Client: A histidine sits among the aromatic and greasy side chains of this site. The target is a bacterial MoaF-related domain-containing protein: MHYPMIGKKYLVRFPTMSFILHFISETKLQFIVEKSPDLPSGSSHIVDITIQPLRDEIFLVSWQEASGNTVVHIEDFKNHEMHAFLTMKDLSFVRQTAPLIEQE

The starting antibody Fv is: VH: QVHLVQSGAEVKEPGSSVTVSCKASGGNFSSQATSWVRQAPGQGLEWMGGILPMASTQTSAQRFQGRVTFTADESTTTVYMDLSSLRSDDTAVYYCARTDKDAFFYFFFYDFDYFESWGQGTLVTVSS VL: EIVMTQSPATLSLSSGERATLSCRASRSIRKFLAWYQQKPGQAPRLLIYDASKLATGFSARFAGSGSGTEFTLTISSLQSEDSAIYYCQQDIDSRSLTFGQGTKVEIK

Predicted starting complex, target first:
Amino acid sequence: MHYPMIGKKYLVRFPTMSFILHFISETKLQFIVEKSPDLPSGSSHIVDITIQPLRDEIFLVSWQEASGNTVVHIEDFKNHEMHAFLTMKDLSFVRQTAPLIEQE
Amino acid sequence: QVHLVQSGAEVKEPGSSVTVSCKASGGNFSSQATSWVRQAPGQGLEWMGGILPMASTQTSAQRFQGRVTFTADESTTTVYMDLSSLRSDDTAVYYCARTDKDAFFYFFFYDFDYFESWGQGTLVTVSS
Amino acid sequence: EIVMTQSPATLSLSSGERATLSCRASRSIRKFLAWYQQKPGQAPRLLIYDASKLATGFSARFAGSGSGTEFTLTISSLQSEDSAIYYCQQDIDSRSLTFGQGTKVEIK
């Protein structure tokens, strides 16, 4: 098992919002709001995920939401960046990239 | 087992405003979105918009933008709909409704969904 | 916005007959279609969600089918308590929910 992210927290900042990715286990990911126009800091949500190793320190993390959205992350722990791809249930598509900053 | 109880019927003058309340019991008030749907006499259902109590933003259906506002009070688990500049074609039964699903905000999008729970309805009559 | 069109406007049938209600979307809504039953003086009740899933408290006489733009609600053996108006609703556009105009089901 070479999942270096388990038990760790990572800060992700996008232009209008930021959150902490807390990898609770190989199947559970918690989002914790750091800054948001809409939500108070500390708001959190846990999703059931699938993690697939791609290469050294690069992982595909994916899940579906009850709303019908599909989320894919590429977590690049080697280059310290993540790529997020969101397909909404109406098929609109959002992609974003941000630094992946490990928290103590 | 969400229960939604609405405020009583109102008779209003044209040009005035109305506030309809919707008190929730059960479910997770903060993370579950509440919508408002109205029905004019003998007519179909019309979605007006809604609010997610934990969020600072709300959505109004286009035809009501500028006239409808939604607010939420966490301490009383109550959602309010305020409709202004009333006219005779605003005479309708106003329902609050919600899904039992928690909203998830990846990139802080919130979703309105099909409605598992409905309030009893509030008749608002706008007289001339 | 997505326009939902129901047909027929009124369906008058004898008890025990099969009722077939149609709902058409102006563009694909995939499976994101709900049906509601509304009796006079009552709030609507969720009947079908995700096009084909039966809500709690309804008989298996009710069945939903379809995907994309064409949807059907079937009542296999119409009972007197099924006399109501039935509305379809799309939730694929989660920030602009729309309903069909309704189909009234009557017992002759």

What holds them together?

Consultant: That histidine, H73, hydrogen-bonds to H:Y106 of CDR-H3, while H:F107 lies against F14, M17 and L86. CDR-H2 meets the loop around D38, and the light chain meets K89. H: and L: mark the antibody's heavy and light chains, unprefixed residues are the target's, and numbering is sequential along each chain. Every structure and outcome here is computed, not measured.

Client: Does H:M54I/H:K101Y/H:F108S leave binding unchanged?

Consultant: Yes, predicted binding is about the same. H:Y101 settles against A66 and H:I54 trades L39 for P40, while the small H:S108 gives up M17, V33 and L39. Gains and losses may cancel.

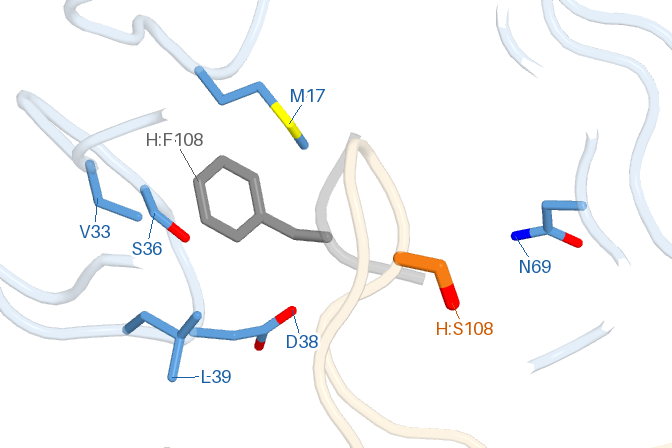
H:F108S near M17, V33, L39 and N69, with the old side chain gray, the new orange and target residues blue. Here and below, any dashes link polar atoms that lie close in one sampled model; the description keeps to bonds found in a majority of the models.

Client: Tell me whether H:M54W/H:Y106V/H:D111L affects binding.

Consultant: It seems to: predicted binding weakens, and no reliable pose emerges. Valine cannot reproduce tyrosine's bond to H73 and probably underfills the pocket, though the other edits could contribute.

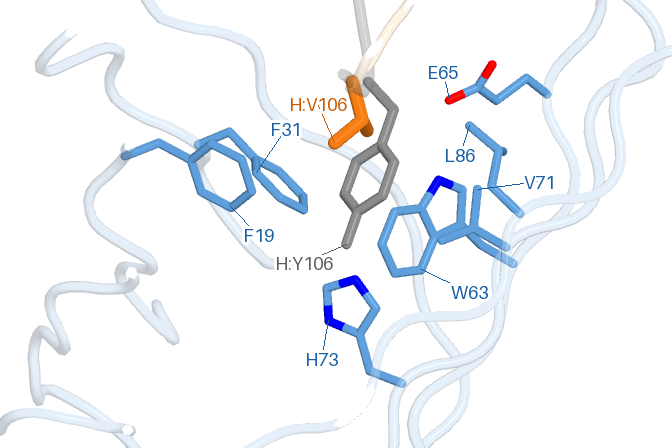
H:Y106V among F19, F31, W63 and H73.

Client: If we swap in H:K101Y/H:F108S/H:F109Y, does the antibody hold on differently?

Consultant: Yes, it is predicted to hold on better, and becomes the running best. H:Y101 again meets A66. Position H:108 moves from M17, V33 and L39 to M88, while H:109 leaves M88 for D38 and L39, suggesting a rearranged loop.

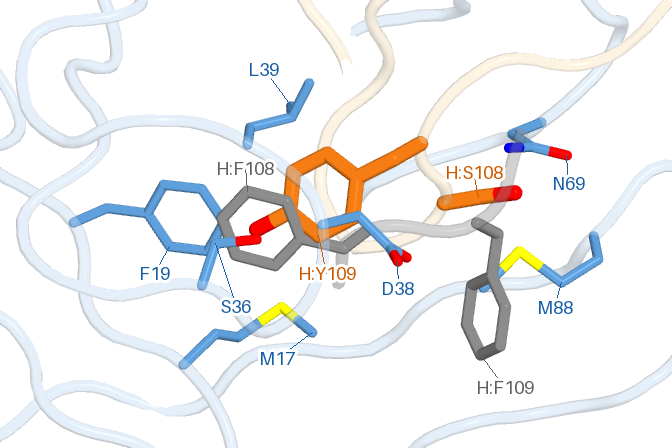
H:F108S/H:F109Y near M17, D38, L39 and M88.

Client: Would H:A55S/H:Y109F bind less well than the running best?

Consultant: Yes, less well in the prediction. H:S55 gains a hydrogen bond to the D38 backbone, but H:F109 keeps only D38, losing L39. A polar tip at H:109 may suit this acidic spot, though neither edit is isolated.

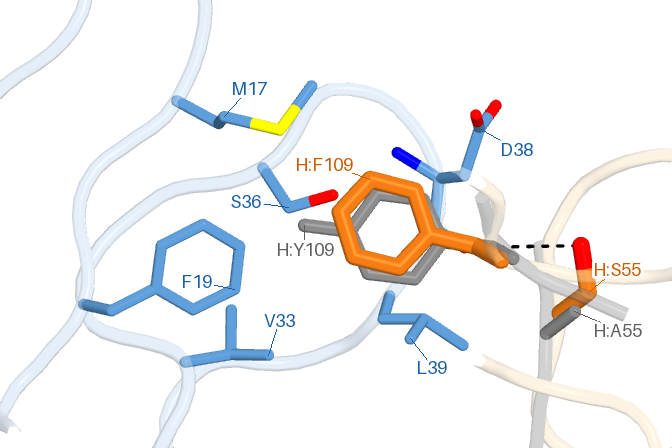
H:A55S/H:Y109F near D38 and L39.

Client: Does H:M54F/H:F107I leave binding unchanged?

Consultant: No, predicted binding drops sharply, with no trustworthy pose. The H:F107 ring lies against F14, M17, L86 and Q96; branched isoleucine may fit poorly there, or H:F54 may crowd L39.

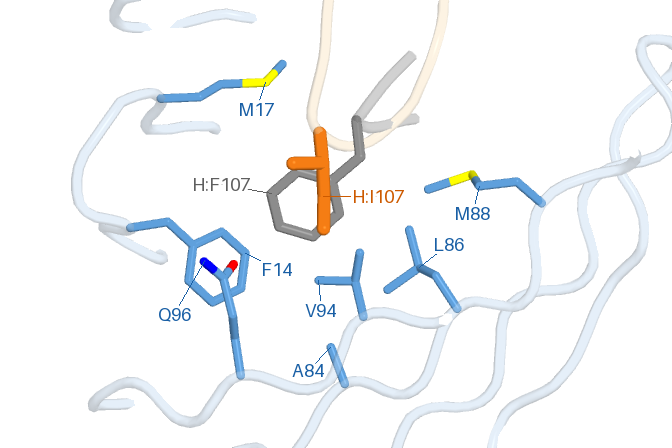
H:F107I among F14, M17, L86 and Q96.

Client: Tell me whether H:F107Q/L:R30Y/L:D91E affects binding.

Consultant: It seems to: modelled binding weakens greatly, and the placement is uncertain. Glutamine brings a polar amide to a greasy patch, and L:R30Y removes the arginine bonded to the K89 backbone. Either could hurt.

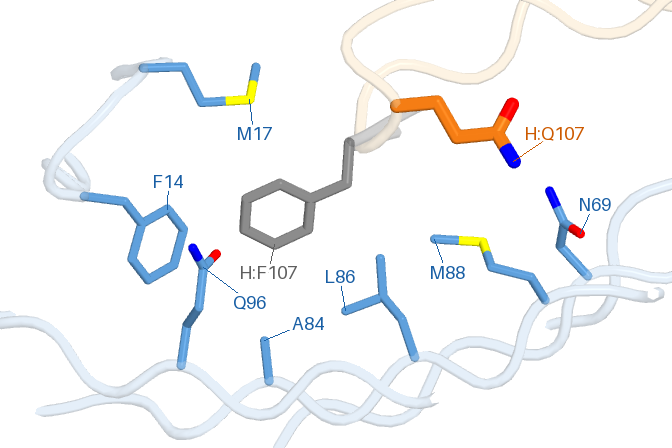
H:F107Q near F14, M17, L86 and M88.

Client: With H:L52Y/H:D102T, does the antibody hold on differently?

Consultant: Yes, it is predicted to lose much of its hold. In the running best, H:D102 touches H45 and H:L52 has no consistent partner. Without a dependable new pose, the cause stays open.

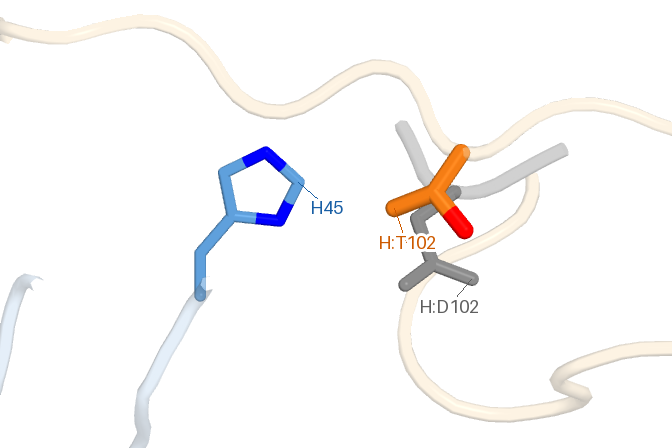
H:D102T beside H45.

Client: Would H:M54I/H:F105P/H:Y114H bind less well than the running best?

Consultant: Yes, weaker binding is expected. H:I54 adds P40 and H:114 stays off the target, but H:P105 trades E65, A66 and S67 for L39. The H:Y106 backbone also loses its bond to E65, so proline may unsettle this version of the loop.

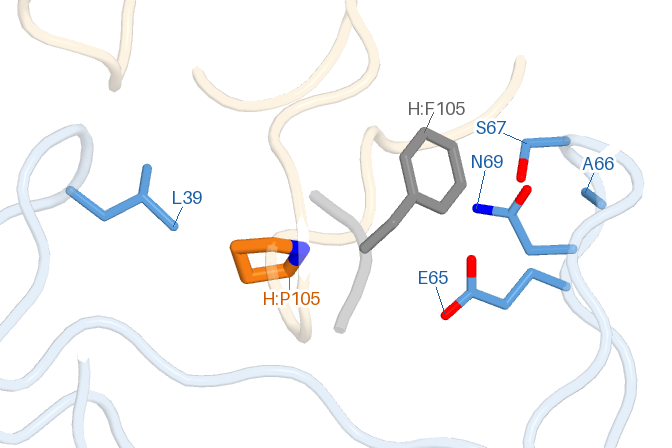
H:F105P near L39, E65, A66 and S67.

Client: Does H:A55G/H:Y109A leave binding unchanged?

Consultant: No, predicted binding goes down. H:A109 still touches D38 and L39, but H:S56 loses its backbone bond to D38. Flexible glycine may loosen CDR-H2, and alanine offers less surface than tyrosine.

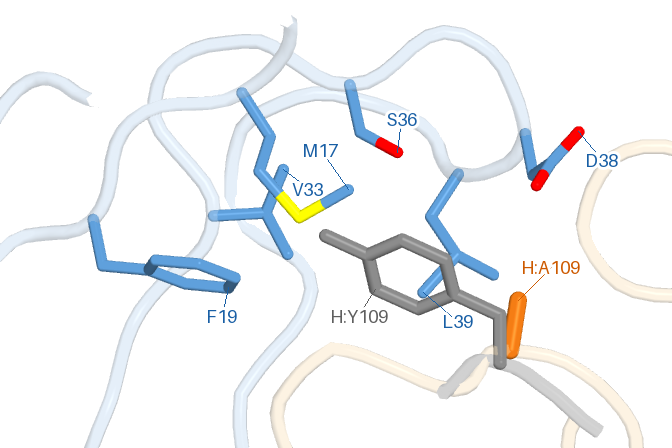
H:Y109A beside D38 and L39.

Client: Tell me whether H:F104S/H:F105P affects binding.

Consultant: It seems to: predicted binding improves, making this variant the running best. H:S104 hydrogen-bonds to E65, while H:P105 leaves E65, A66 and S67 to take over F31 and H45 from H:F104. The neighbors roughly exchange places, so proline may need a small, polar residue before it.

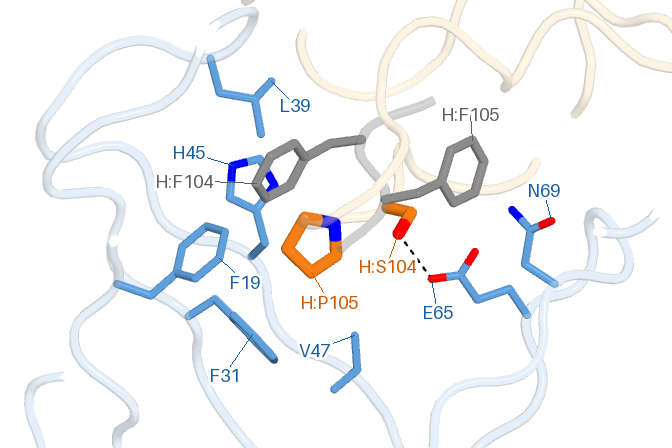
H:F104S/H:F105P near F31, H45 and E65.

Client: If we swap in H:T34I/H:Y109R/H:D111S, does the hold change?

Consultant: Yes, the modelled hold is better, and this becomes the running best. H:R109 forms a salt bridge with D38, where tyrosine only rests against it. H:I34 and H:S111 make no lasting contact, but H:Y110 gains M88 and L:D91 pairs with K89's charge. Charge matching plausibly helps, though the edits come together.

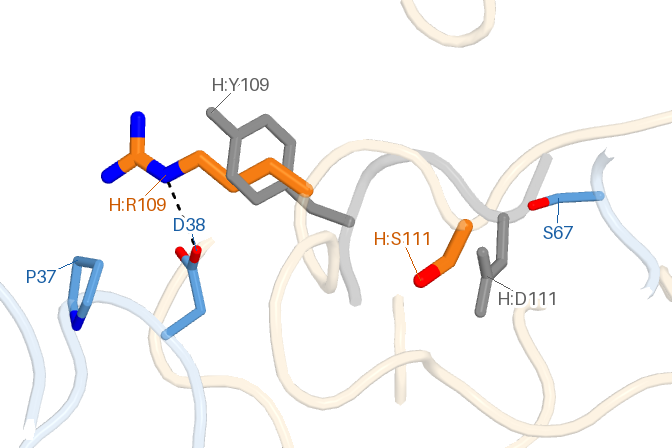
H:Y109R/H:D111S near P37, D38 and S67.

Client: Would H:M54I/H:E116D bind less well than the running best?

Consultant: Yes, less well as modelled. Methionine lies against L39, P40 and H45, which isoleucine only grazes, and H:S56 loses its bonds to P37 and D38. H:E116D, though off the target, could act indirectly.

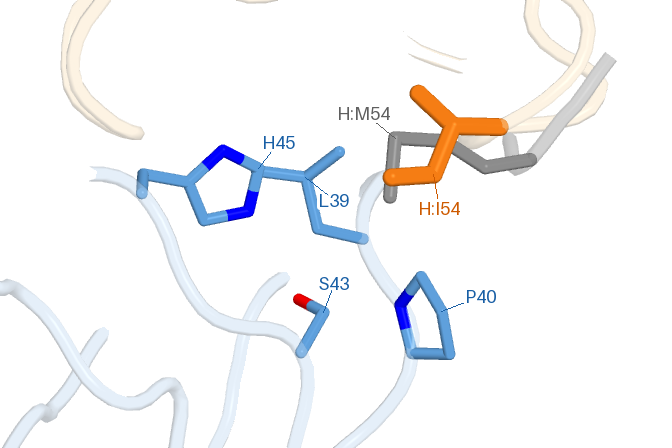
H:M54I near L39, P40 and H45.

Client: Does H:M54I/H:Q58A/H:E116D leave binding unchanged?

Consultant: No, computed binding goes down. H:I54 skims P40 and H45, the same H:S56 bonds disappear, and H:D102 approaches the like-charged E65. Adding H:Q58A, which has no regular target contact, brings no rescue.

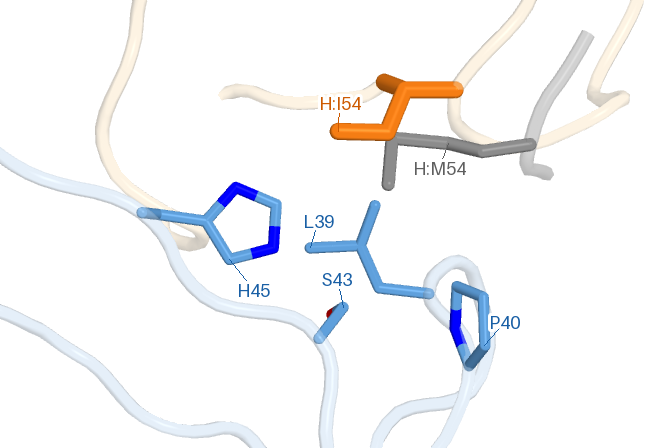
H:M54I beside P40, S43 and H45.

Client: Tell me whether H:L52S/H:Y101W/H:F112K affects binding.

Consultant: It seems to: predicted binding weakens greatly. H:W101 leaves tyrosine's place on A66 and S67 to H:K112. H:S52 loses its faint touch on L39, and CDR-H2 drops bonds to P37 and D38, suggesting that both loops shift.

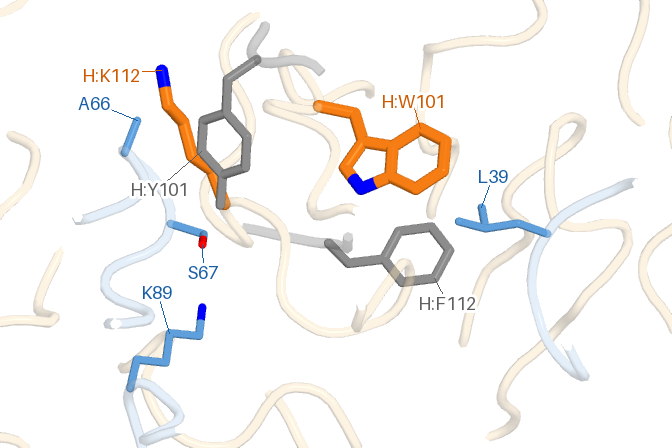
H:Y101W/H:F112K near L39, A66, S67 and K89.

Client: With H:M54I/H:D113S/H:Y114H, does the antibody hold on differently?

Consultant: Not really; the predicted hold is about the same. H:I54 keeps only P40, and K89 loses its salt bridges to H:D113 and L:D91. Those bridges may be dispensable, and H:M54I doesn't always accompany a loss.

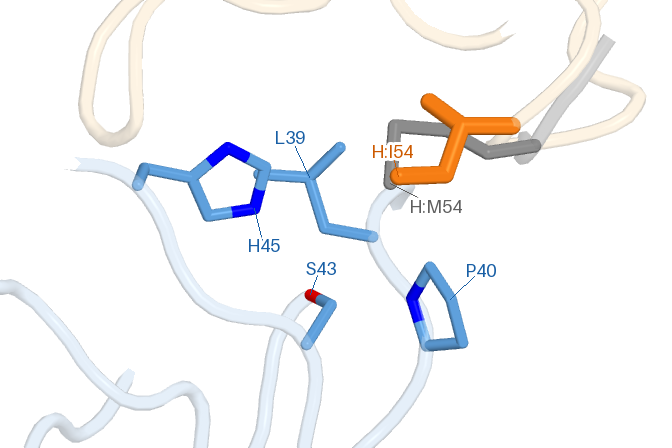
H:M54I with L39, P40 and H45.

Client: Would H:Y106F/H:Y110H bind less well than the running best?

Consultant: Yes, far less well in the prediction. Without the hydroxyl, H:F106 loses the H73 bond, along with contacts to F14, M17 and W63. That suggests the hydroxyl seats the ring in its pocket, but H:H110 also lets go of M88 and may share the blame.

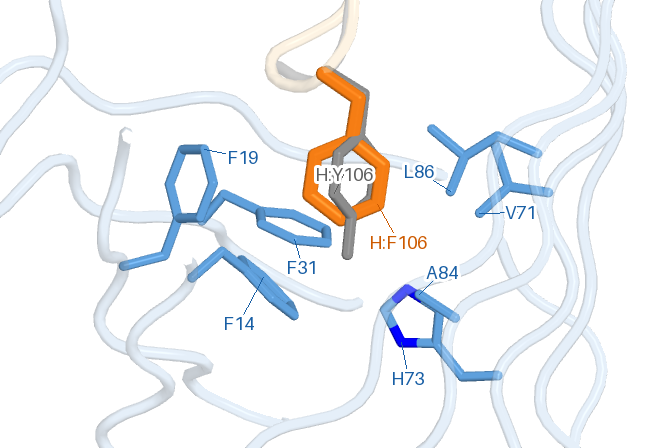
H:Y106F among F19, F31, V71 and H73.

Client: Does H:R109S/L:R30K/L:F32L leave binding unchanged?

Consultant: No, predicted binding falls steeply. H:S109 loses the D38 salt bridge, L:K30 shifts from K89 and L91 to D90, and L:L32 keeps K89 while adding D90. Disturbing both edges of the site probably matters.

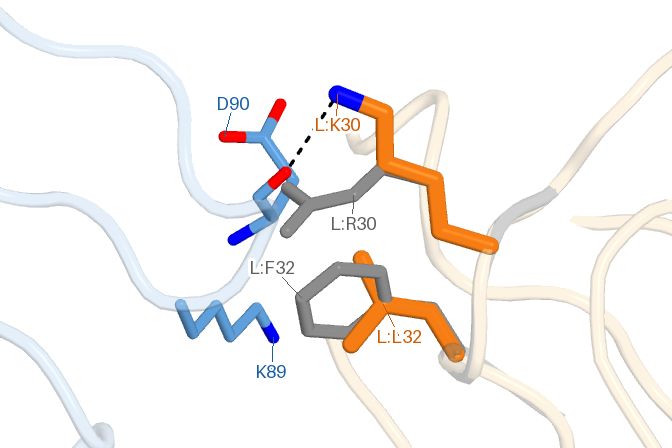
L:R30K/L:F32L near K89 and D90, with the old binder laid onto the new pose.

Client: Tell me whether H:Y101N/H:P105I/L:D91N affects binding.

Consultant: It seems to: modelled binding is much weaker. H:N101 loses S67, and neutral L:N91 keeps its backbone bond to K89 but not the salt bridge. H:I105 leaves F19 and V47 for V33, L39 and S44, perhaps because the loop lacks proline's constraint.

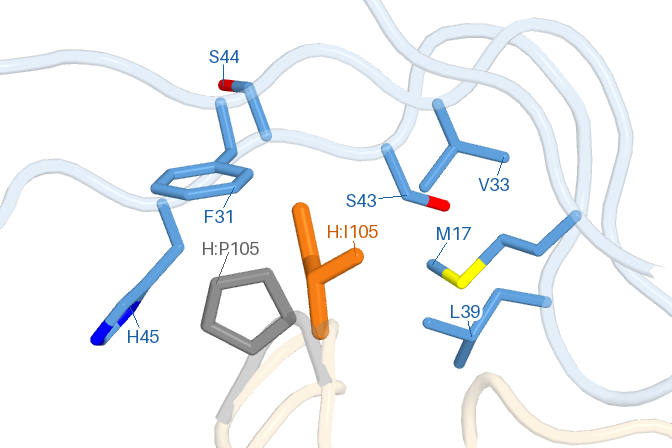
H:P105I near F31, V33, L39 and H45.

Client: Which design comes out best overall?

Consultant: The one carrying H:T34I/H:K101Y/H:F104S/H:F105P/H:F108S/H:F109R/H:D111S, with the light chain unchanged. It is predicted to bind far better than the start, through a confidently modelled interface: VH: QVHLVQSGAEVKEPGSSVTVSCKASGGNFSSQAISWVRQAPGQGLEWMGGILPMASTQTSAQRFQGRVTFTADESTTTVYMDLSSLRSDDTAVYYCARTDYDASPYFSRYSFDYFESWGQGTLVTVSS VL: EIVMTQSPATLSLSSGERATLSCRASRSIRKFLAWYQQKPGQAPRLLIYDASKLATGFSARFAGSGSGTEFTLTISSLQSEDSAIYYCQQDIDSRSLTFGQGTKVEIK

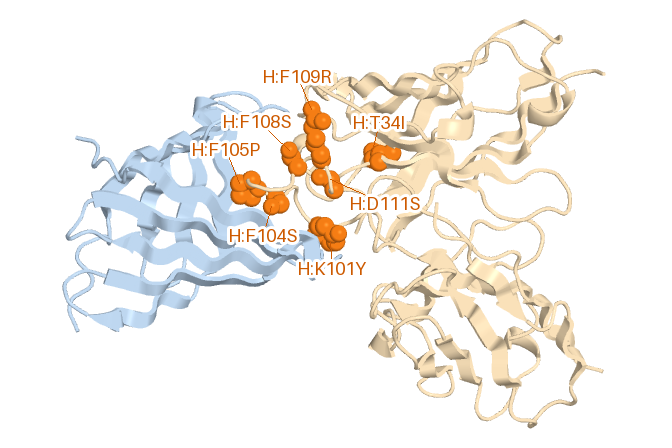
The whole final complex, with the target pale blue, the binder pale orange and side chains that differ from the start as orange spheres.

Client: What does this target want from a binder?

Consultant: The predictions favor an aromatic center: tyrosine at H:106, bonded to H73 among F19, F31 and W63, and phenylalanine at H:107 against L86 and M88. Around it they favor compact residues, with H:S104 bonding to E65, H:P105 on F31 and H45, and H:S108 bonding to D38.

At the edges, they favor arginine at H:109 opposite D38, tyrosines at H:101 and H:110, intact bonds from H:S56 and H:T57 to the D38 loop, and the original light chain around K89. They argue against losing the H:106 hydroxyl or the H:107 ring, shrinking H:109, or putting an aromatic at H:54. Every variant combines edits, so each single-position preference remains an inference.